# Tuning a minibinder against a Knr4/Smi1-like protein

The starting design is a helical minibinder of 66 residues, set against a Knr4/Smi1-like domain-containing protein from Actinomycetes.

Target sequence: MAQHGQGRSDRMGTVEMSDEQSRVPAVVTDLAKELTVIGPTRGDVIDWNAAETVYGRPFPADYRAFVALFGHGSIEEMVGIRIPALTSEESYQNRVSPLTPDALADATVNNWAAPVQAGEYCLEDLLIWGETAAADTFAWIAADSDPDRWPVAVYSRFELAWSVYPGGMAEFLLRLLHDGFEEWPISDTSLRGVTLPRFLHDQDEEAAWDSGTNPWE

Starting binder sequence: MSRRFRYFVEKNPELFEALSKAENYEEAKEIVEEFAEALIELGGKATENLLELAYQRLDLIEKKEQ

The two are predicted to dock like this:
Amino acid sequence: MAQHGQGRSDRMGTVEMSDEQSRVPAVVTDLAKELTVIGPTRGDVIDWNAAETVYGRPFPADYRAFVALFGHGSIEEMVGIRIPALTSEESYQNRVSPLTPDALADATVNNWAAPVQAGEYCLEDLLIWGETAAADTFAWIAADSDPDRWPVAVYSRFELAWSVYPGGMAEFLLRLLHDGFEEWPISDTSLRGVTLPRFLHDQDEEAAWDSGTNPWE
Amino acid sequence: MSRRFRYFVEKNPELFEALSKAENYEEAKEIVEEFAEALIELGGKATENLLELAYQRLDLIEKKEQ
């Protein structure tokens, strides 16, 4: 039984394995079973030491595994996942980022849905990892020194409030794909009850649209 | 994110925030119709989902007035 080093995907297309893929959390393996990758690109290779230097903290193990297996892209053109900036000179646009100064200054942004208590979380601790096409925002509450303990916060455009979810990004995504929320956490409902959800790397999506092809058809 | 997804993320907050705050059907309808014009040229399933979402919110506003 080849337990160590058995991390190459053999079902949904080729996913290149790195050292981090050999330690893939079970929840990310479960995501890999749920998502069909519909383009040739599998994952992004990230210099996590460089990323840690830019952000001043390590990234969660589930996120690192997800990026290695899938990369930056979207689920059904509805849920987009960002990768980190690798230099301090890189714009945070389309990269994992804190809230902008304008968002931090906007009192209406500091609105948290029950059961979050007043003052329980600080906007300054939020680290954005993705968004929906309806412009809901996905973040971690990156307060704990152990990034594997960061919960997910979601800003819903329809509720105009942050809701907080235990577990990490991969657990949140798996629960989303399994219709596992009592109160649906994002504005768009098209993923609710979805079968055979697809992932597409941004590079492949750009190439398809540039060639006049809708990659989601 | 792709250029197309970025367009959604940059443009849609104004729409959906305005819809959640709209006071009456006529205000909401004008908002949705302007948004629909922008989305029709983009096409594709995500834009169809976003348009459906916008019209569902418009319908809720109409029902609230009744």

Every structure here is computed, and every binding outcome is inferred from those models rather than measured.

The binder meets the target with its N-terminus, helix 1 and helix 3. Binder R3 forms salt bridges with target E206 and D210, and binder R4 forms one with target E77. Binder F5 lies against target E77, M78, G80 and the stretch from E131 to A133. Farther along, binder F16, L53 and R57 gather around F158 in a target loop.

Each step makes one mutation in the incumbent, the best design so far.

## 1. Y to E at position 7

Would the binder be predicted to bind better or worse after Y to E at position 7?

Result: Far worse, apparently, and the starting design remains the incumbent.

Binder Y7, in helix 1, has no steady contact with the target, yet with glutamate there the binder cannot be placed reliably. No lost contact at this position explains that. The aromatic ring may support the binder's own fold in a way that a charged side chain cannot.

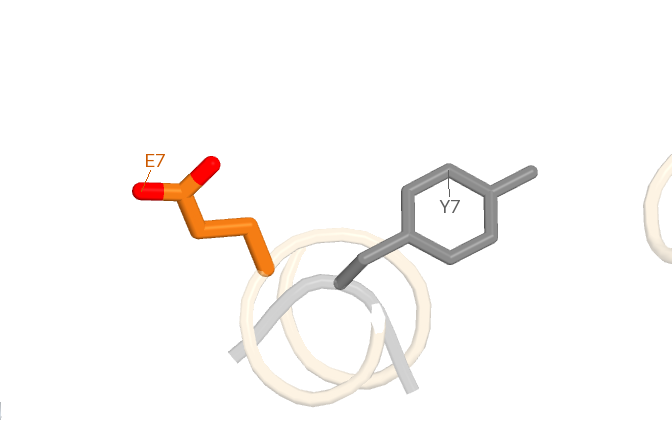
Y to E at position 7, laid onto the earlier design's pose, with the old side chain gray and the new one orange; target residues, blue in these close-ups, are too distant to be drawn here. Only one of the repeated predictions is pictured each time, with dashes for its possible hydrogen bonds; some don't hold up in repeat predictions, and the text doesn't count them.

## 2. R to L at position 57

Say we put R to L at position 57 into the binder. Is the prediction a gain, a loss or no real change in binding?

Result: A large predicted loss, so R57 stays.

In helix 3, binder R57 rests against target F158. The leucine variant has no dependable modelled position on the target. Arginine can lay its long chain and flat, charged tip against an aromatic ring, and leucine may lack the reach or polarity to replace it.

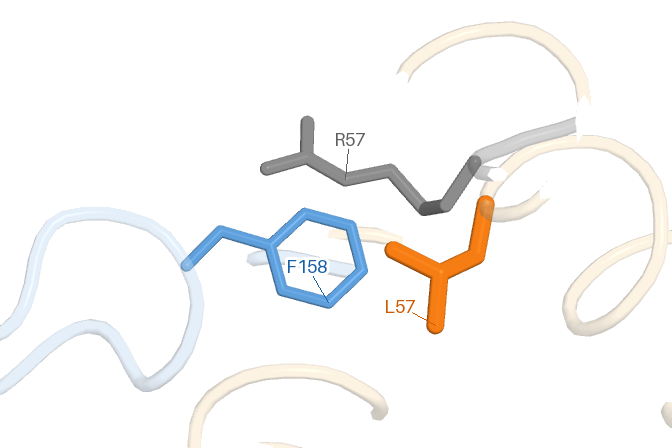
R to L at position 57, laid onto the earlier design's pose, with target F158.

## 3. F to Q at position 8

Is F to Q at position 8 bad news for predicted binding?

Result: Yes, predicted binding suffers badly, and the mutation is dropped.

Binder F8, in helix 1, touches target A133. With glutamine, the arrangement of the complex becomes uncertain. An alanine side chain offers only a nonpolar methyl group, so a polar amide is plausibly a poor partner for it.

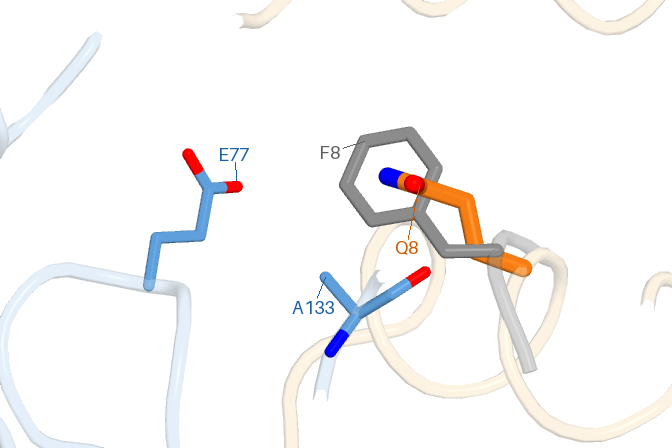
F to Q at position 8, with target E77 and A133.

## 4. E to L at position 17

Is the variant with E to L at position 17 worth pursuing for binding?

Result: Yes, it is predicted to bind better, and it becomes the incumbent.

Binder E17, in helix 1, forms a salt bridge with target R157 and touches target L160. Leucine keeps no steady target contact, so the contacts do not explain the gain. Exposed salt bridges often contribute little because both partners interact well with water, and leucine's liking for helices may help the binder hold its shape.

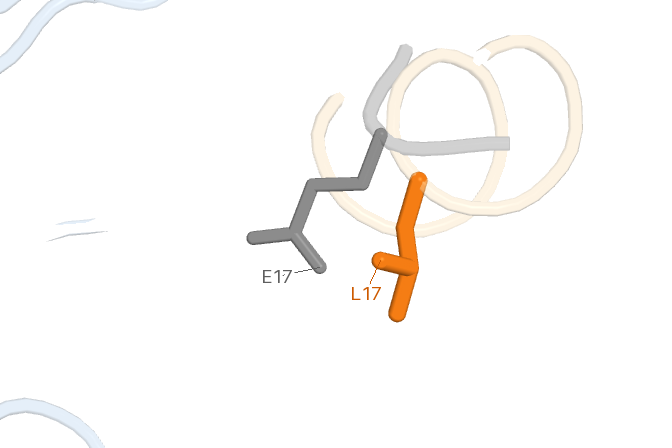
E to L at position 17, with the old binder laid onto the new pose and no target residue near enough to be drawn.

## 5. F to N at position 5

Is the binder expected to bind the target better with F to N at position 5?

Result: No, far worse in the prediction. The incumbent keeps F5.

This helix 1 ring lies against target E77, M78, G80, E131, T132 and A133. With asparagine, no trustworthy bound arrangement emerges. A small polar side chain probably covers this patch poorly, and its amide is costly to withdraw from water.

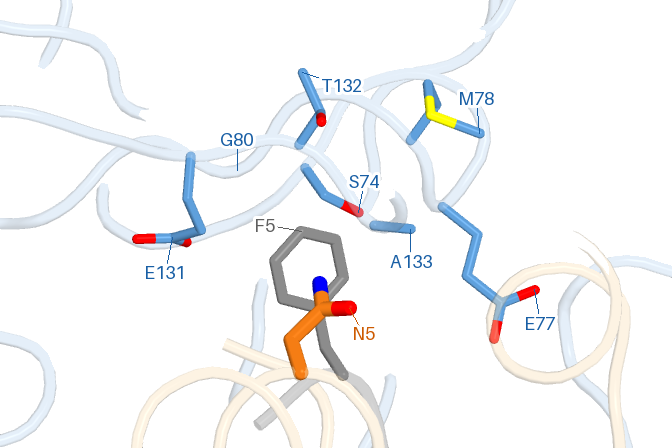
F to N at position 5, with target S74, E77, M78, G80, E131, T132 and A133.

## 6. F to Y at position 5

Does F to Y at position 5 impair the binder's predicted binding?

Result: Yes, predicted binding is severely impaired, and the incumbent stands.

Tyrosine adds only a hydroxyl, yet Y5 holds none of the steady contacts of F5. Elsewhere, binder E10 gains a hydrogen bond to target Q93, binder M1 leaves target E131, and binder R57 loses the incumbent's hydrogen bond to the backbone of target F158. The patch may have no room or partner for the hydroxyl, forcing the binder to shift.

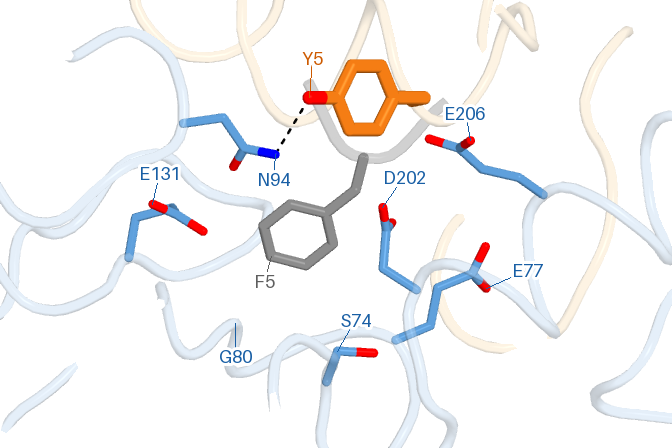
F to Y at position 5, with target S74, E77, G80, N94, E131, D202 and E206.

## 7. R to L at position 4

Would modelled binding be better or worse after R to L at position 4?

Result: Much worse, by the prediction, so R4 is retained.

Near the start of helix 1, binder R4 pairs its charge with target E77 and lies against target W209. The leucine variant cannot be positioned with any certainty. Arginine suits an acidic neighbour and an aromatic one at once, and losing the salt bridge is a likely part of the cost.

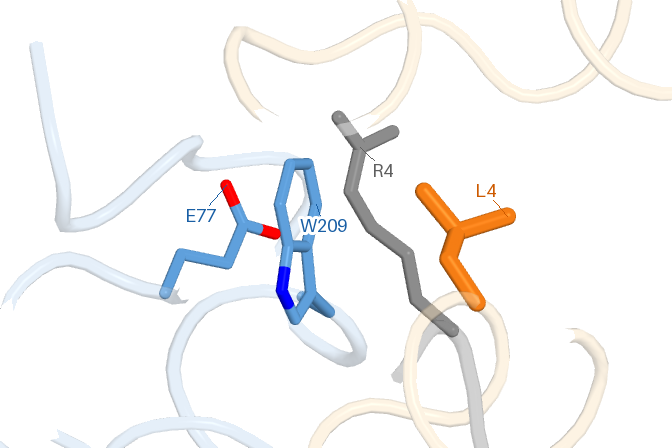
R to L at position 4, with target E77 and W209.

## 8. F to W at position 5

Say we introduce F to W at position 5. Should we expect a gain, a loss or no real change in binding?

Result: A large predicted loss, leaving the incumbent unchanged.

Binder F5 nestles between the target segments around M78 and T132, whereas the tryptophan variant finds no reliable placement. Its larger double ring may crowd the site. Being aromatic is apparently not enough here.

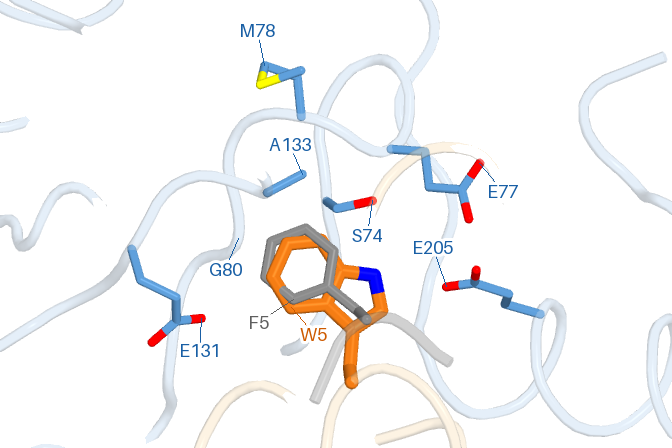
F to W at position 5, with target S74, E77, M78, G80, E131, A133 and E205.

## 9. Q to R at position 56

Is Q to R at position 56 bad news for computed binding?

Result: Yes, computed binding suffers, and Q56 stays.

Binder Q56, in helix 3, has no lasting target contact, while arginine makes a hydrogen bond to target T189. That added contact does not account for the decline. Perhaps the bond fails to repay the cost of pinning down a flexible side chain and removing some of its water.

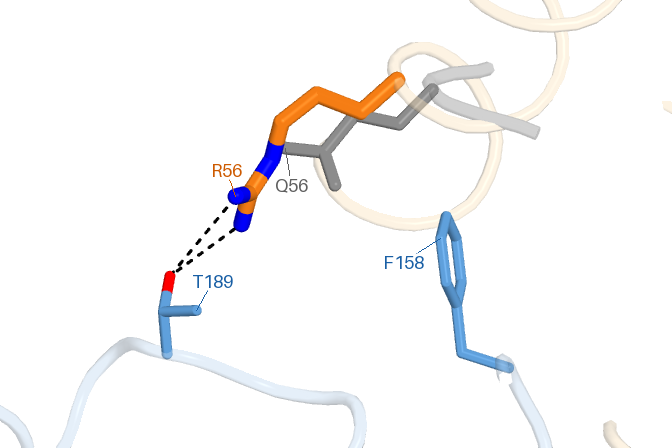
Q to R at position 56, with target F158 and T189.

## 10. N to S at position 12

Is N to S at position 12 a mutation worth pursuing for binding?

Result: Yes, predicted binding improves. The new incumbent carries S12 along with L17.

In helix 1, both asparagine and serine hydrogen-bond to the backbone of target A133 and touch target A134. The contacts alone therefore do not explain the improvement. One possibility is that the shorter serine makes the same bond with less crowding against the target loop.

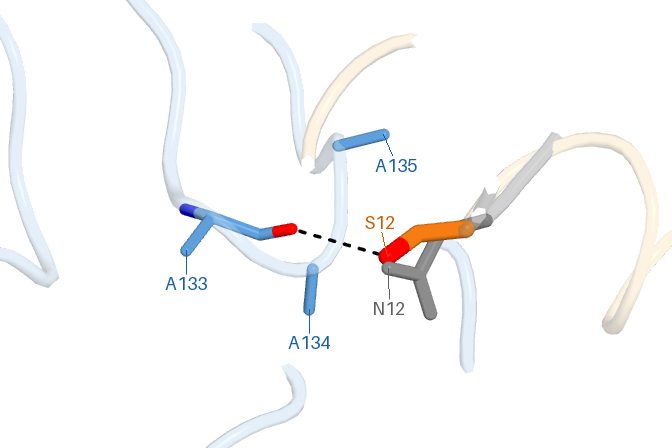
N to S at position 12, with target A133, A134 and A135.

## 11. F to W at position 5, with S12 present

Is this incumbent predicted to bind the target better with F to W at position 5?

Result: No, it is predicted to bind worse, and F5 is kept.

This time binder W5 settles on the patch, retaining the partners of F5 and adding target V79 and a hydrogen bond to target E131. The binder's N-terminus rearranges, however. Its M1 trades target E131 for H72 and G80, its S2 leaves target E205, and its R3 loses a backbone hydrogen bond to target E206. The bulkier ring seems to fit only at its neighbours' expense.

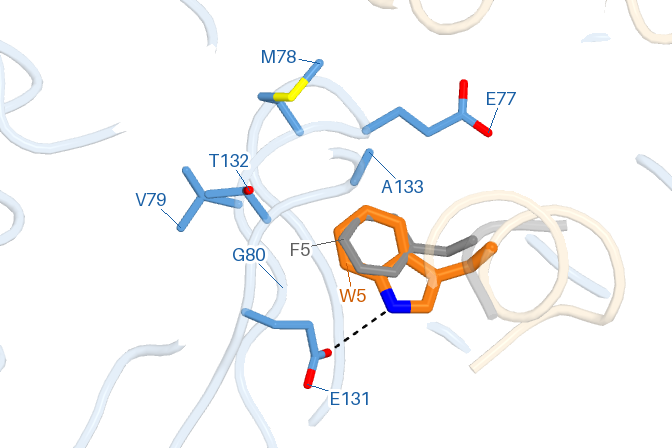
F to W at position 5, with target E77, M78, V79, G80, E131, T132 and A133.

## 12. P to A at position 13

Does P to A at position 13 impair modelled binding to the target?

Result: No, it improves modelled binding. A13 joins S12 and L17 in the incumbent.

Binder P13 sits against target A135 and R157, which alanine only grazes. New contacts appear elsewhere: binder S2 with target E206, binder F5 with target S74, and binder F8 with target E77. Proline lacks the backbone NH used in helical hydrogen bonds, so replacing it may let helix 1 seat its first turns more closely.

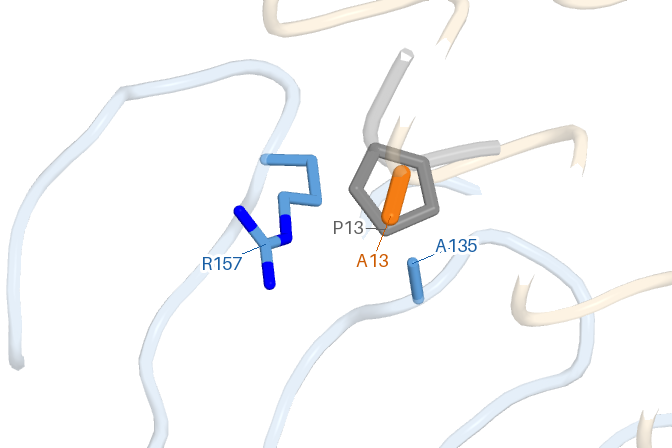
P to A at position 13, with target A135 and R157.

## 13. F to L at position 5

Would the binder be expected to bind better or worse after F to L at position 5?

Result: Neither, as predicted binding is similar. The incumbent keeps F5.

Of the broad target patch under binder F5, leucine retains only A133, so the contacts would suggest a loss that does not appear. Taken with asparagine, tyrosine and tryptophan, this points to a preference for a wholly nonpolar side chain no larger than phenylalanine. The present incumbent may also be more forgiving than the earlier ones.

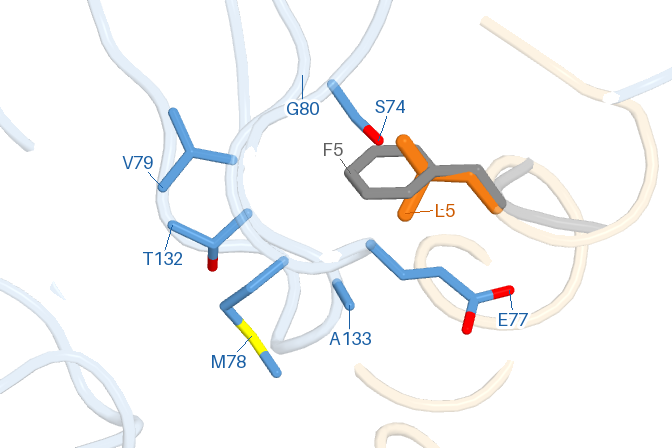
F to L at position 5, with target S74, E77, M78, V79, G80, T132 and A133.

## 14. N to Y at position 49

Say we build N to Y at position 49 into the binder. Gain, loss or no real change in predicted binding?

Result: No real change is predicted, and the mutation is not carried forward.

Binder N49, in helix 3, touches target S190 and hydrogen-bonds to it. Tyrosine gives up the bond but stays against S190 and reaches target M78, while binder M1 loses touch with target N94. The added nonpolar contact may roughly offset those losses.

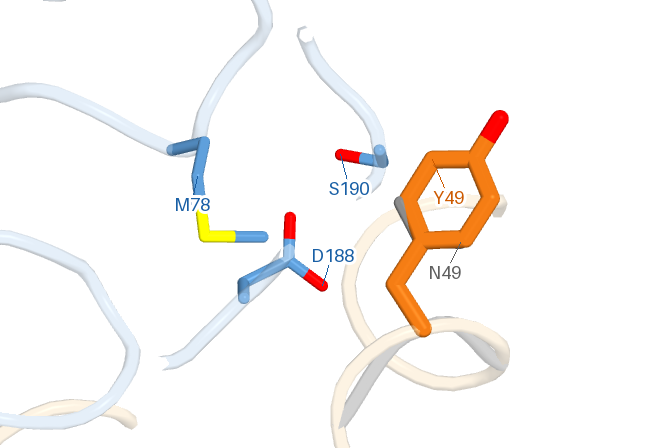
N to Y at position 49, with target M78, D188 and S190.

## 15. F to L at position 8

Is F to L at position 8 bad news for expected binding?

Result: No, the prediction is about neutral, and the incumbent stays as it is.

Binder F8 meets target E77 and A133, and leucine keeps only A133. Binder V9 also comes against target A133, while binder R4 and F5 lose their snug fit with target E77 and E131, respectively. Set beside the glutamine result, obtained in the starting design, this suggests that nonpolar character matters more here than the ring.

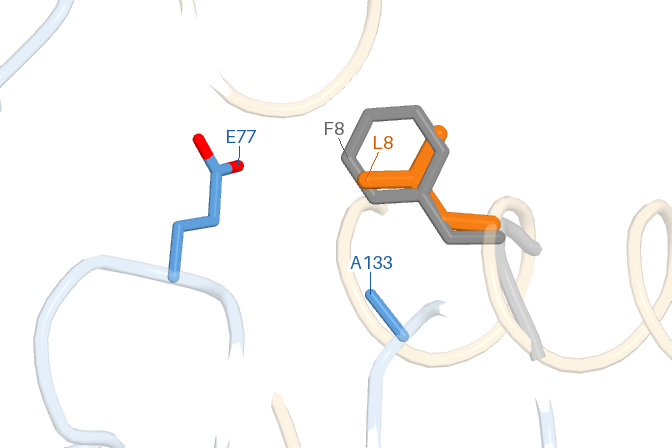
F to L at position 8, with target E77 and A133.

## The final design

The best design overall is the incumbent from step 12, which combines E to L at position 17, N to S at position 12 and P to A at position 13. It is predicted to bind far better than the starting design, and its interface is modelled with confidence.

Final binder sequence: MSRRFRYFVEKSAELFLALSKAENYEEAKEIVEEFAEALIELGGKATENLLELAYQRLDLIEKKEQ

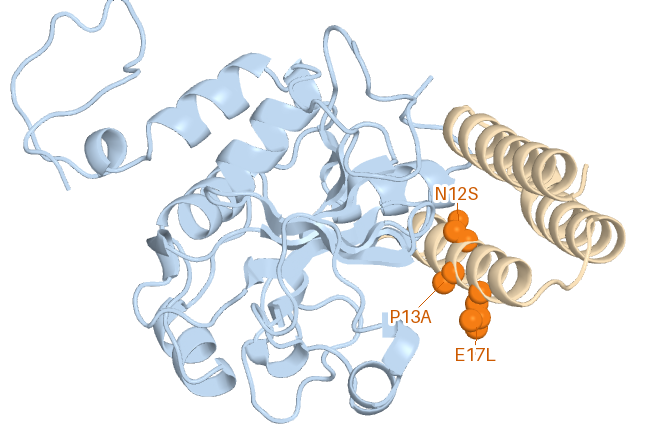
The whole final complex, with the target pale blue, the binder pale orange and the side chains that differ from the start as orange spheres.

## What this target wants from a binder

The predictions favor positive charge at the start of helix 1, where binder R3 and R4 meet target E206, D210 and E77. They favor nonpolar side chains at binder positions 5 and 8, next to target A133. Phenylalanine serves at both, and leucine is tolerated at either one in the final design. Binder F16, L53, R57 and L60 surround target F158, with R57 also hydrogen-bonding to its backbone, though only R57 in that group is tested by mutation.

Along helix 1, the predictions favor a small hydrogen-bonding serine at position 12, alanine over proline at 13 and leucine over glutamate at 17. None of these adds a target contact of its own, which suggests that the shape and seating of the helix matter.

The predictions argue against polar or oversized side chains at position 5, glutamine at 8, glutamate at 7, arginine at 56, and leucine in place of arginine at 4 or 57. An extra hydrogen bond or salt bridge is not, by itself, a reason to expect stronger binding to this target.